Researcher: The target is a 2Fe-2S ferredoxin-type domain-containing protein from Enterobacterales.

Target sequence: MSKFHCHIRDTAIDFPMSENESVLSAAYEAGVELPYRCASGYCGVCKVRLTSGNVNMDHSGGISRKDMADGYILPCCSVPLSNLEIEPVSSC

Starting minibinder: MPNSPMSNEELEISVAHTLYRYRKDGGDPRIANALIRALELVKGVDPRARRLIRRLRRIVRKHVPNAVHRFQMLRLLMRMQERLEELEAQ

Backbone model:
């Protein structure tokens, strides 16, 4: 059984997450496309705004302190600590 | 472009960050060294690169217990394969 769920705001998309995997990995397993490039926490392409919940993020410079203060996370290196809600992601 | 193959430089940076994180958590140096070797072979368009990438995917799935490290390494190996294919087409 998954421990947490991630909901994408203003959509019907809700995907399960375990406490031991990244948000990006959980989305990938559920067939939900989230943006990424490096998957290593340095490039910032995966950056998304977290509107509800908490994560443990182990980034490598791909996100500024200002972005974190504004509620952004990097799903590729963030492990959920609760149920989450994120803003919709844009491909273009 | 998020979906375009990564350059040699992007791969070097990705490998460095992935391995820093893996080593910090007590990662197996044999796996770390093999990832470095795979990137070297990809950059040189070495015919052995494809076999090593394939073998490393199996090793990582079996011997990297931390799900975050494992997923990151598997994505990195996919990016190495994509880059190798790009270089072979030139």
């Amino acid at each position: 059984m998954s421990k947490f769920h991630c909901h994408i705001r203003d959509t019907a998309i809700d995907f399960p997450m375990s406490e031991n995997e990244s948000v990006l990995s959980a989305a990938y397993e559920a067939g939900v496309e989230l943006p990424y490039r490096c998957a290593s926490g340095y490039c910032g392409v995966c950056k998304v705004r977290l509107t509800s919940g908490n994560v443990n993020m182990d980034h490598s410079g791909g996100i500024s302190r200002k972005d974190m203060a504004d509620g952004y996370i990097l799903p590729c290196c963030s492990v959920p600590l609760s149920n989450l809600e994120i803003e919709p992601v844009s491909s273009c | 472009m998020p979906n375009s193959p990564m350059s040699n430089e992007e791969l070097e940076i990705s490998v460095a960050h992935t391995l820093y994180r893996y080593r910090k958590d007590g990662g197996d140096p044999r796996i770390a060294n093999a990832l470095i070797r795979a990137l070297e072979l990809v950059k040189g368009v070495d015919p052995r690169a494809r076999r090593l990438i394939r073998r490393l995917r199996r090793i990582v799935r079996k011997h990297v217990p931390n799900a975050v490290h494992r997923f990151q390494m598997l994505r990195l190996l996919m990016r190495m394969q994509e880059r190798l294919e790009e270089l072979e087409a030139q």

Modeller: All structures and effects on binding described here are computed predictions, not laboratory measurements.

Researcher: The first design is R21L, in the binder's helix 1. The arginine forms a salt bridge with target D58 and hydrogen bonds to target S60 and the backbones of S40 and D58. What does leucine do?

Modeller: It is computed to be strongly unfavorable, so the starting design remains the incumbent, our best so far. No reliable bound arrangement emerges. Leucine's side chain has no charge and donates no hydrogen bonds, which probably leaves this polar patch without a partner.

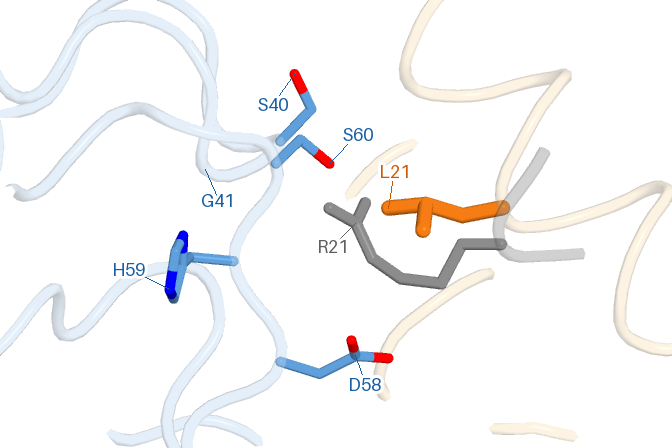
Binder R21L near target S40, D58 and S60, with the old side chain gray, the new one orange and target residues blue. Only one of the repeated predictions is pictured each time, with dashes for its possible hydrogen bonds; the text follows the consensus of the predictions, so the two can differ.

Researcher: What about S4Y, in the binder's opening loop? Serine hydrogen bonds to target R37 through both backbone and side chain.

Modeller: That is computed to be neutral and is not kept. Tyrosine retains the backbone bond and lies against R37. Binder M1 loses its bond to that arginine, while binder M6 gains contact with it and binder H17 bonds to target S60. The gains and losses may cancel.

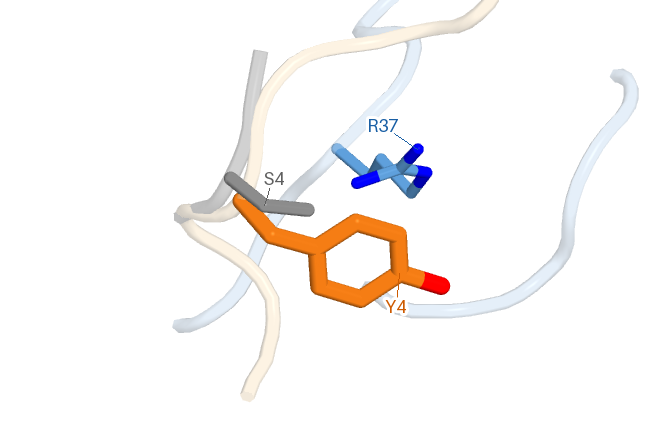
Binder S4Y beside target R37.

Researcher: Suppose that serine changes through S4Q, together with M6K. The methionine, in the same loop, rests against target C38.

Modeller: The pair is computed to be highly unfavorable, and the binder cannot be placed with confidence. Lysine may bring a charge where a nonpolar contact suits better, but its effect cannot be separated from glutamine's.

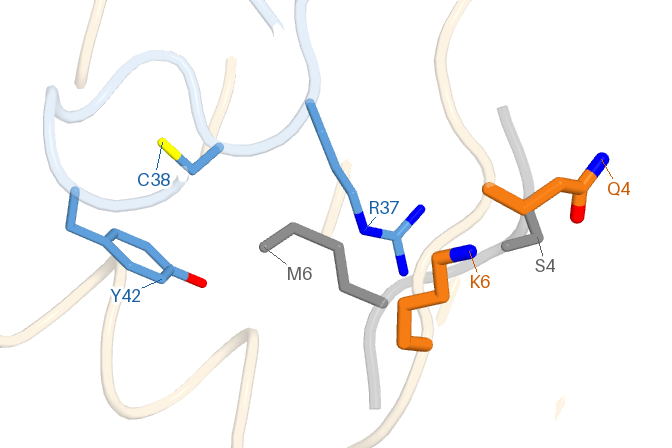
Binder S4Q and M6K laid onto the incumbent's pose, near target R37, C38 and Y42.

Researcher: In helix 1, binder S14 hydrogen bonds to target Y42. How does S14F fare?

Modeller: It comes out as very unfavorable in the prediction, with no trustworthy complex to inspect. Phenylalanine removes the hydroxyl and adds a large ring, so a lost bond and crowding are both plausible causes.

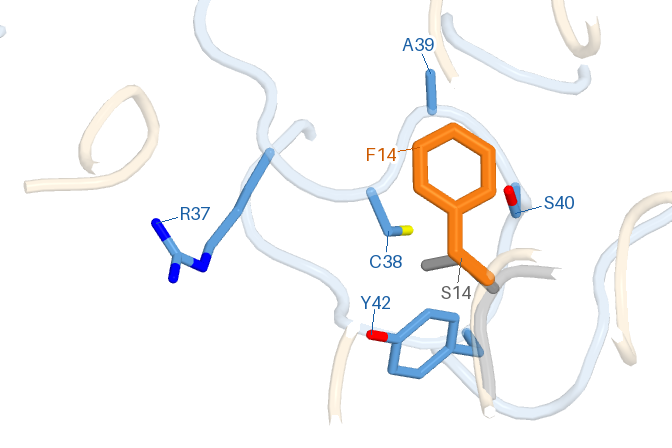
Binder S14F laid onto the incumbent's pose, among target R37, C38, A39, S40 and Y42.

Researcher: Take I13L with F71L. Binder I13, in helix 1, touches target Y42, and binder F71, in helix 4, sits against target L24, S25 and Y28.

Modeller: Together they are computed to be strongly unfavorable, and the starting design stays. The docking is too uncertain to assign contacts. Both changes preserve hydrophobic character, which suggests that shape matters, though this design cannot say at which position.

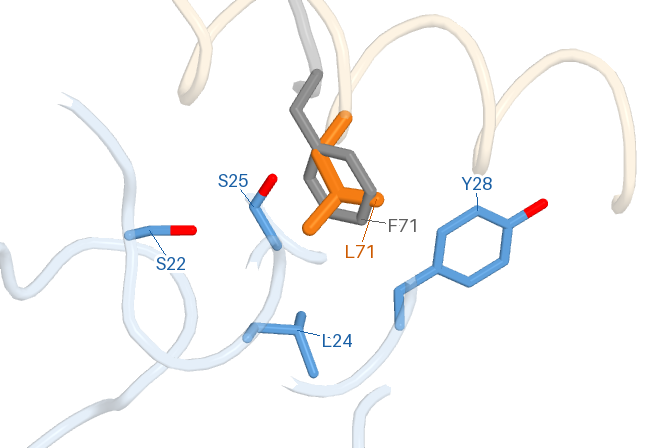
Binder F71L beside target L24, S25 and Y28.

Researcher: And I13R alone, replacing that isoleucine next to target Y42?

Modeller: This change is computed to be favorable, and the design becomes the incumbent. Arginine still leans on Y42, and binder M6 picks up contact with target R37. Arginine's long stem may cover the ring while its charged tip stays in water, but the contacts do not clearly explain the gain.

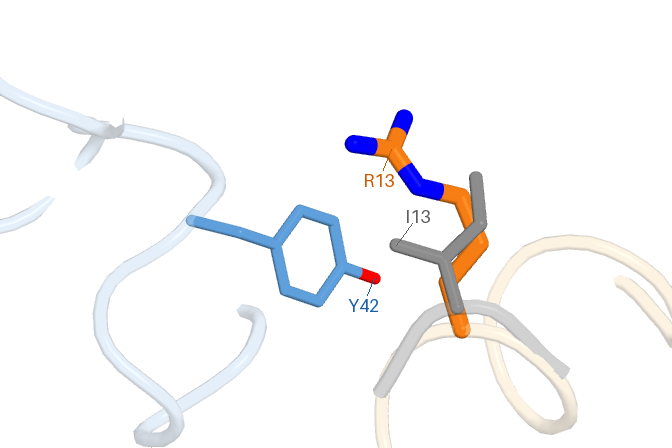
Binder I13R beside target Y42.

Researcher: With R13 in the binder, what happens when S14F again replaces the neighboring serine that bonds to target Y42?

Modeller: Once more the computed effect is very unfavorable, with no dependable placement of the binder. The same result in both backgrounds suggests that position 14 needs serine's small size, its hydroxyl or both.

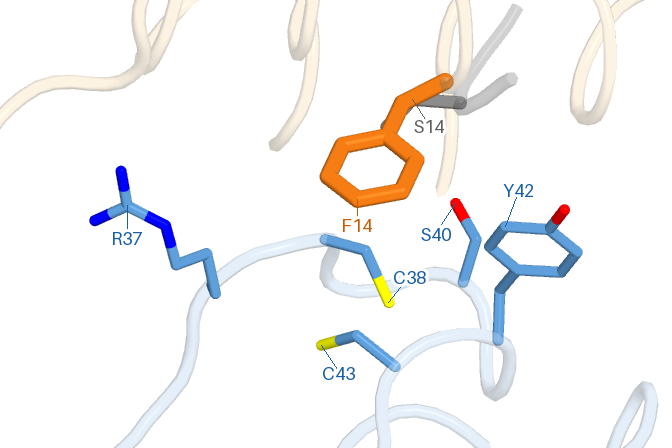
Binder S14F among target R37, C38, S40, Y42 and C43.

Researcher: N3, in the binder's opening loop, only grazes target Y36 and R37. What does N3D do?

Modeller: It is computed to make little difference, so the incumbent stands. Aspartate is just as peripheral, and binder S4 loses its side-chain bond to target R37. The added negative charge probably engages that arginine too little to matter.

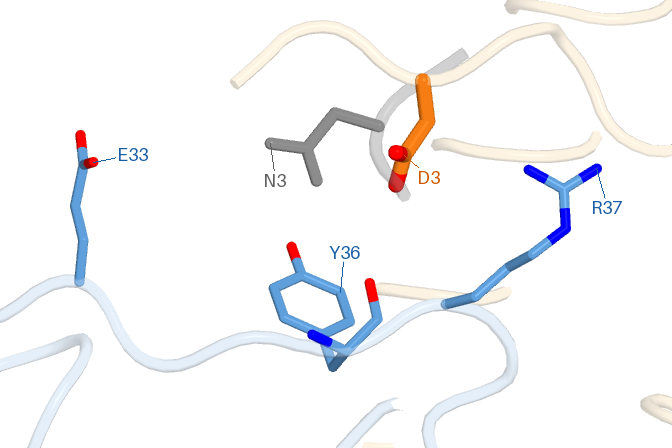
Binder N3D near target E33, Y36 and R37.

Researcher: Next is R75V in helix 4. In the incumbent, this arginine hydrogen bonds to target Y28 and lies across target Y28, Y36 and A39.

Modeller: Valine is computed to be strongly favorable and joins I13R in the new incumbent. It keeps contact with Y36 and A39 but gives up Y28, and binder S4 loses its side-chain bond to target R37. A compact nonpolar group may suit the tyrosine and alanine surface better than a long, charged one that is costly to shield from water. Fewer hydrogen bonds need not mean weaker predicted binding.

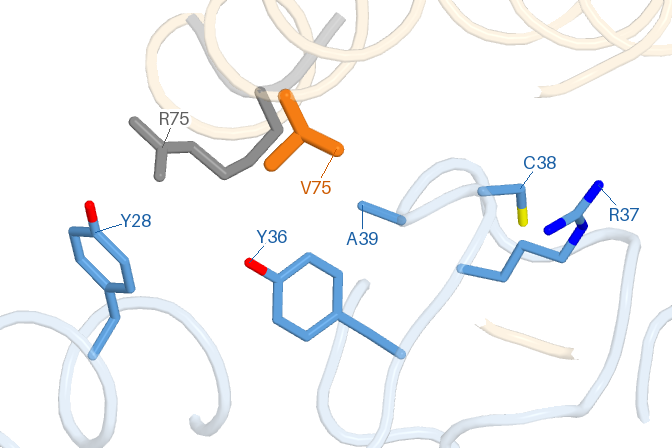
Binder R75V near target Y28, Y36 and A39.

Researcher: What about F71L by itself, replacing the helix 4 ring that meets target L24, S25 and Y28?

Modeller: The prediction is highly unfavorable, so phenylalanine stays. Leucine reaches the same residues, but presumably covers this target helix less fully than a broad aromatic ring. This change could therefore account for the earlier result with I13L, although it does not show that I13L is harmless.

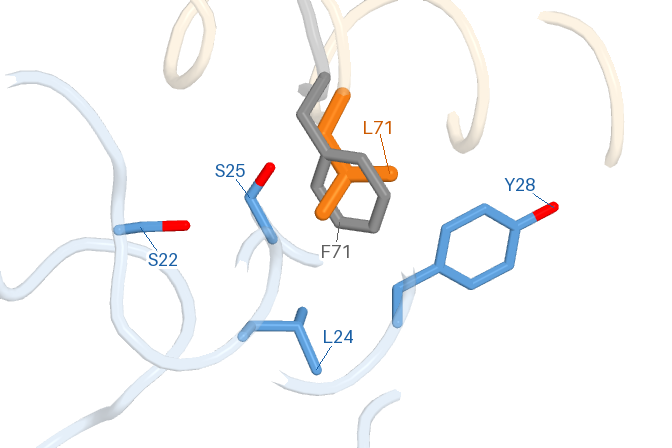
Binder F71L with target S22, L24, S25 and Y28.

Researcher: Another design pairs P2W with S4D in the opening loop. Binder P2 now only brushes target R37, while binder S4 bonds to it through the backbone.

Modeller: The computed result is neutral, and neither change is carried forward. Tryptophan spreads over target P35, Y36 and V45, and aspartate preserves the backbone bond. Why the added contact brings no benefit is unclear, though ordering a flexible chain end may offset it.

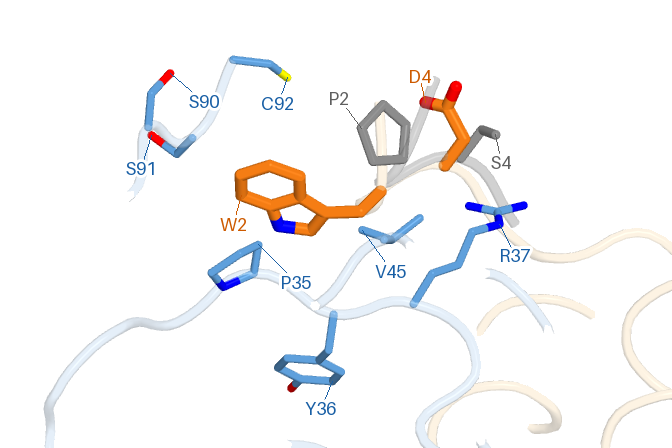
Binder P2W and S4D near target P35, Y36, R37 and V45.

Researcher: Back in helix 1, how does R21K compare? The arginine still bridges to target D58 and bonds to target S60 and the S40 and D58 backbones.

Modeller: Lysine is computed to be about equivalent, and the incumbent keeps arginine. Those hydrogen bonds survive, while the salt bridge becomes a simple contact. Binder H17 loses its bond to target S60, and binder V68 its contact with target S22. Set beside leucine, this suggests that a long, positive hydrogen bond donor matters more than the salt bridge itself.

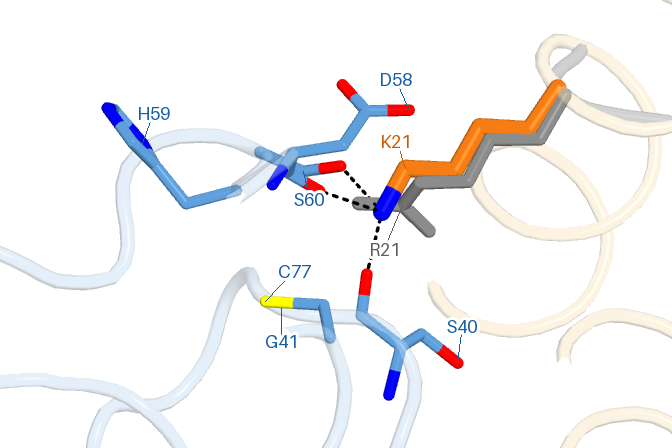
Binder R21K near target S40, D58 and S60.

Researcher: Consider H17T with R79E. Binder H17, in helix 1, touches target Y42 and S60 and bonds to the latter. Binder R79, in helix 4, lies along target R37 and bonds to its backbone.

Modeller: That combination is computed to be strongly unfavorable and is dropped. Threonine touches target S40 and Y42 but no longer S60, and glutamate finds no lasting partner. Threonine may be too short, and glutamate cannot replace arginine as a hydrogen bond donor. Either loss could be responsible.

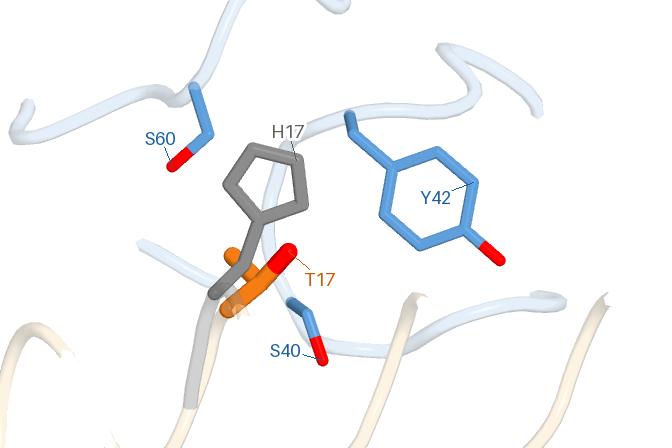
Binder H17T beside target S40, Y42 and S60.

Researcher: What of V68S and M78F, both in helix 4? The valine contacts target E21 and S22, and the methionine contacts target Y36.

Modeller: They are computed to be unfavorable by a wide margin, leaving the incumbent in place. Serine bonds to the backbone of target S22, while phenylalanine makes no consistent contact. The new bond may not repay the lost packing, but neither change is isolated here.

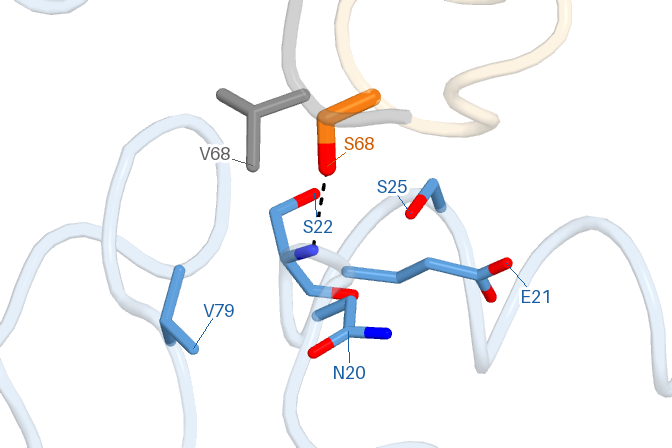
Binder V68S near target N20, E21 and S22.

Researcher: Binder K24, in helix 1, pairs with target D58 in the starting design but has no stable partner in the incumbent. What follows from K24T?

Modeller: The computed effect is neutral, so lysine stays. Threonine also makes no persistent contact, so there is probably little interaction to lose or gain.

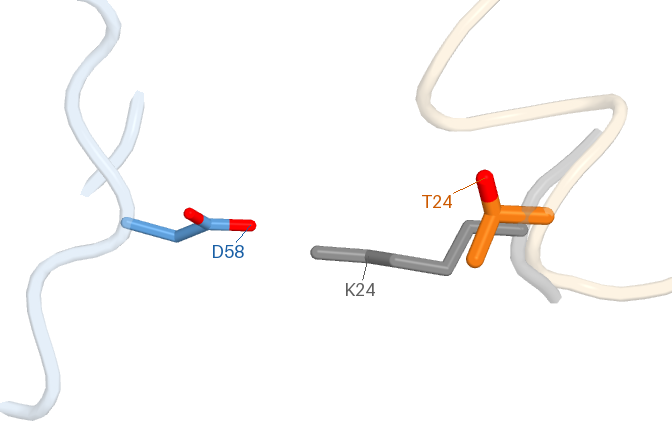
Binder K24T with target D58.

Researcher: And K24R at that unpaired lysine, combined with M1G? The methionine, at the binder's tip, hardly reaches target R37.

Modeller: This pair is computed to be favorable, and both changes enter the incumbent. Glycine makes a backbone hydrogen bond to R37, and binder R24 forms a salt bridge with target D58. Binder R21 releases both its links to D58 and settles against target S40. The two binder arginines may share this polar patch more effectively, but glycine could also supply the gain.

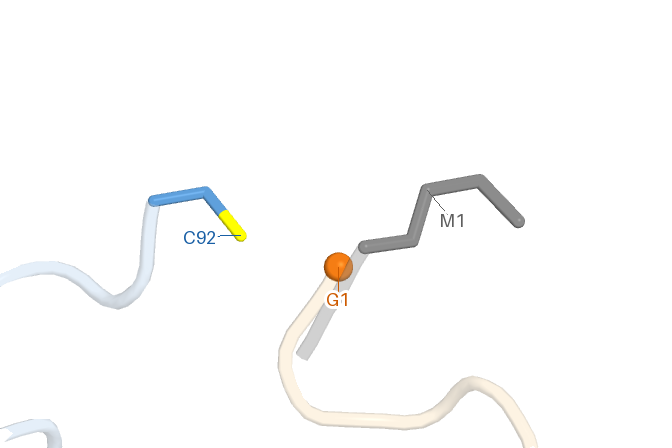
Binder M1G with target C92.

Researcher: How does S4Y fare in this background, where the loop serine holds target R37 only through a backbone bond?

Modeller: It is again computed to be neutral and is not adopted. Tyrosine keeps that bond and rests on R37, and binder P2 gains contact with target R37 and V45. However, the bonds from binder G1 to target R37 and from binder H17 to target S60 disappear. The binder seems to trade one set of contacts for another.

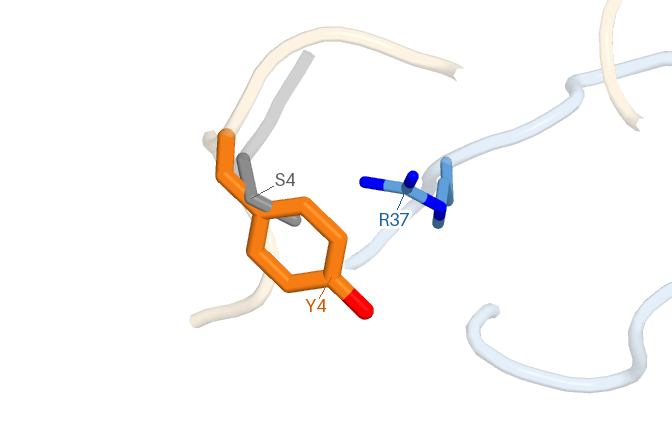
Binder S4Y next to target R37.

Researcher: Which design is best overall?

Modeller: The incumbent carrying M1G, I13R, K24R and R75V. It is computed to be far more favorable than the start, and its interface is predicted with confidence.

Its sequence: GPNSPMSNEELERSVAHTLYRYRRDGGDPRIANALIRALELVKGVDPRARRLIRRLRRIVRKHVPNAVHRFQMLVLLMRMQERLEELEAQ

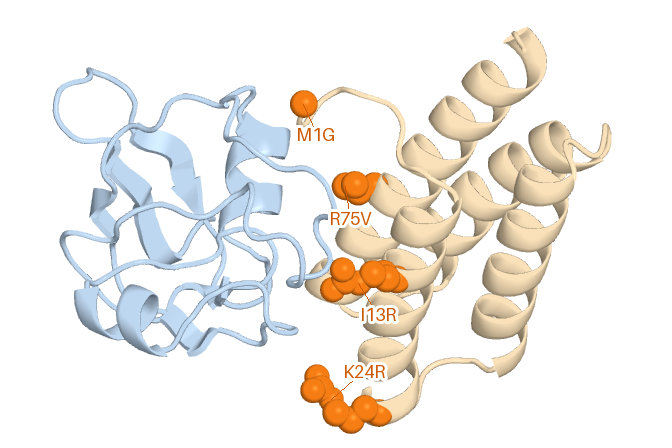
The whole final complex, with the target pale blue, the binder pale orange and side chains that differ from the start as orange spheres.

Researcher: So what does this target want from a binder?

Modeller: The predictions favor a largely polar helix 1 against the target's loops. Around target Y42, that means a small hydrogen bonding serine at binder position 14, arginine at 13 and, less certainly, histidine at 17. Facing target S40, D58 and S60, they favor arginine or lysine at binder position 21, perhaps supported by arginine at 24.

On helix 4, they favor an aromatic ring at 71 against target L24, S25 and Y28, and compact, nonpolar valine at 75 against target Y36 and A39. Binder M6, V68, M78 and R79 seem worth retaining, though the evidence comes from paired changes. Binder E10 bridges to target R37, T18 bonds to target S40, and Q72 bonds to the backbones of target A39 and C76, but no design varies them.

The binder's first four positions appear fairly tolerant, and extra bulk there brings no predicted gain. The clearest things to avoid, by these predictions, are a bulky ring at 14, a nonpolar side chain at 21, a smaller aliphatic replacement at 71 and a long, charged residue at 75.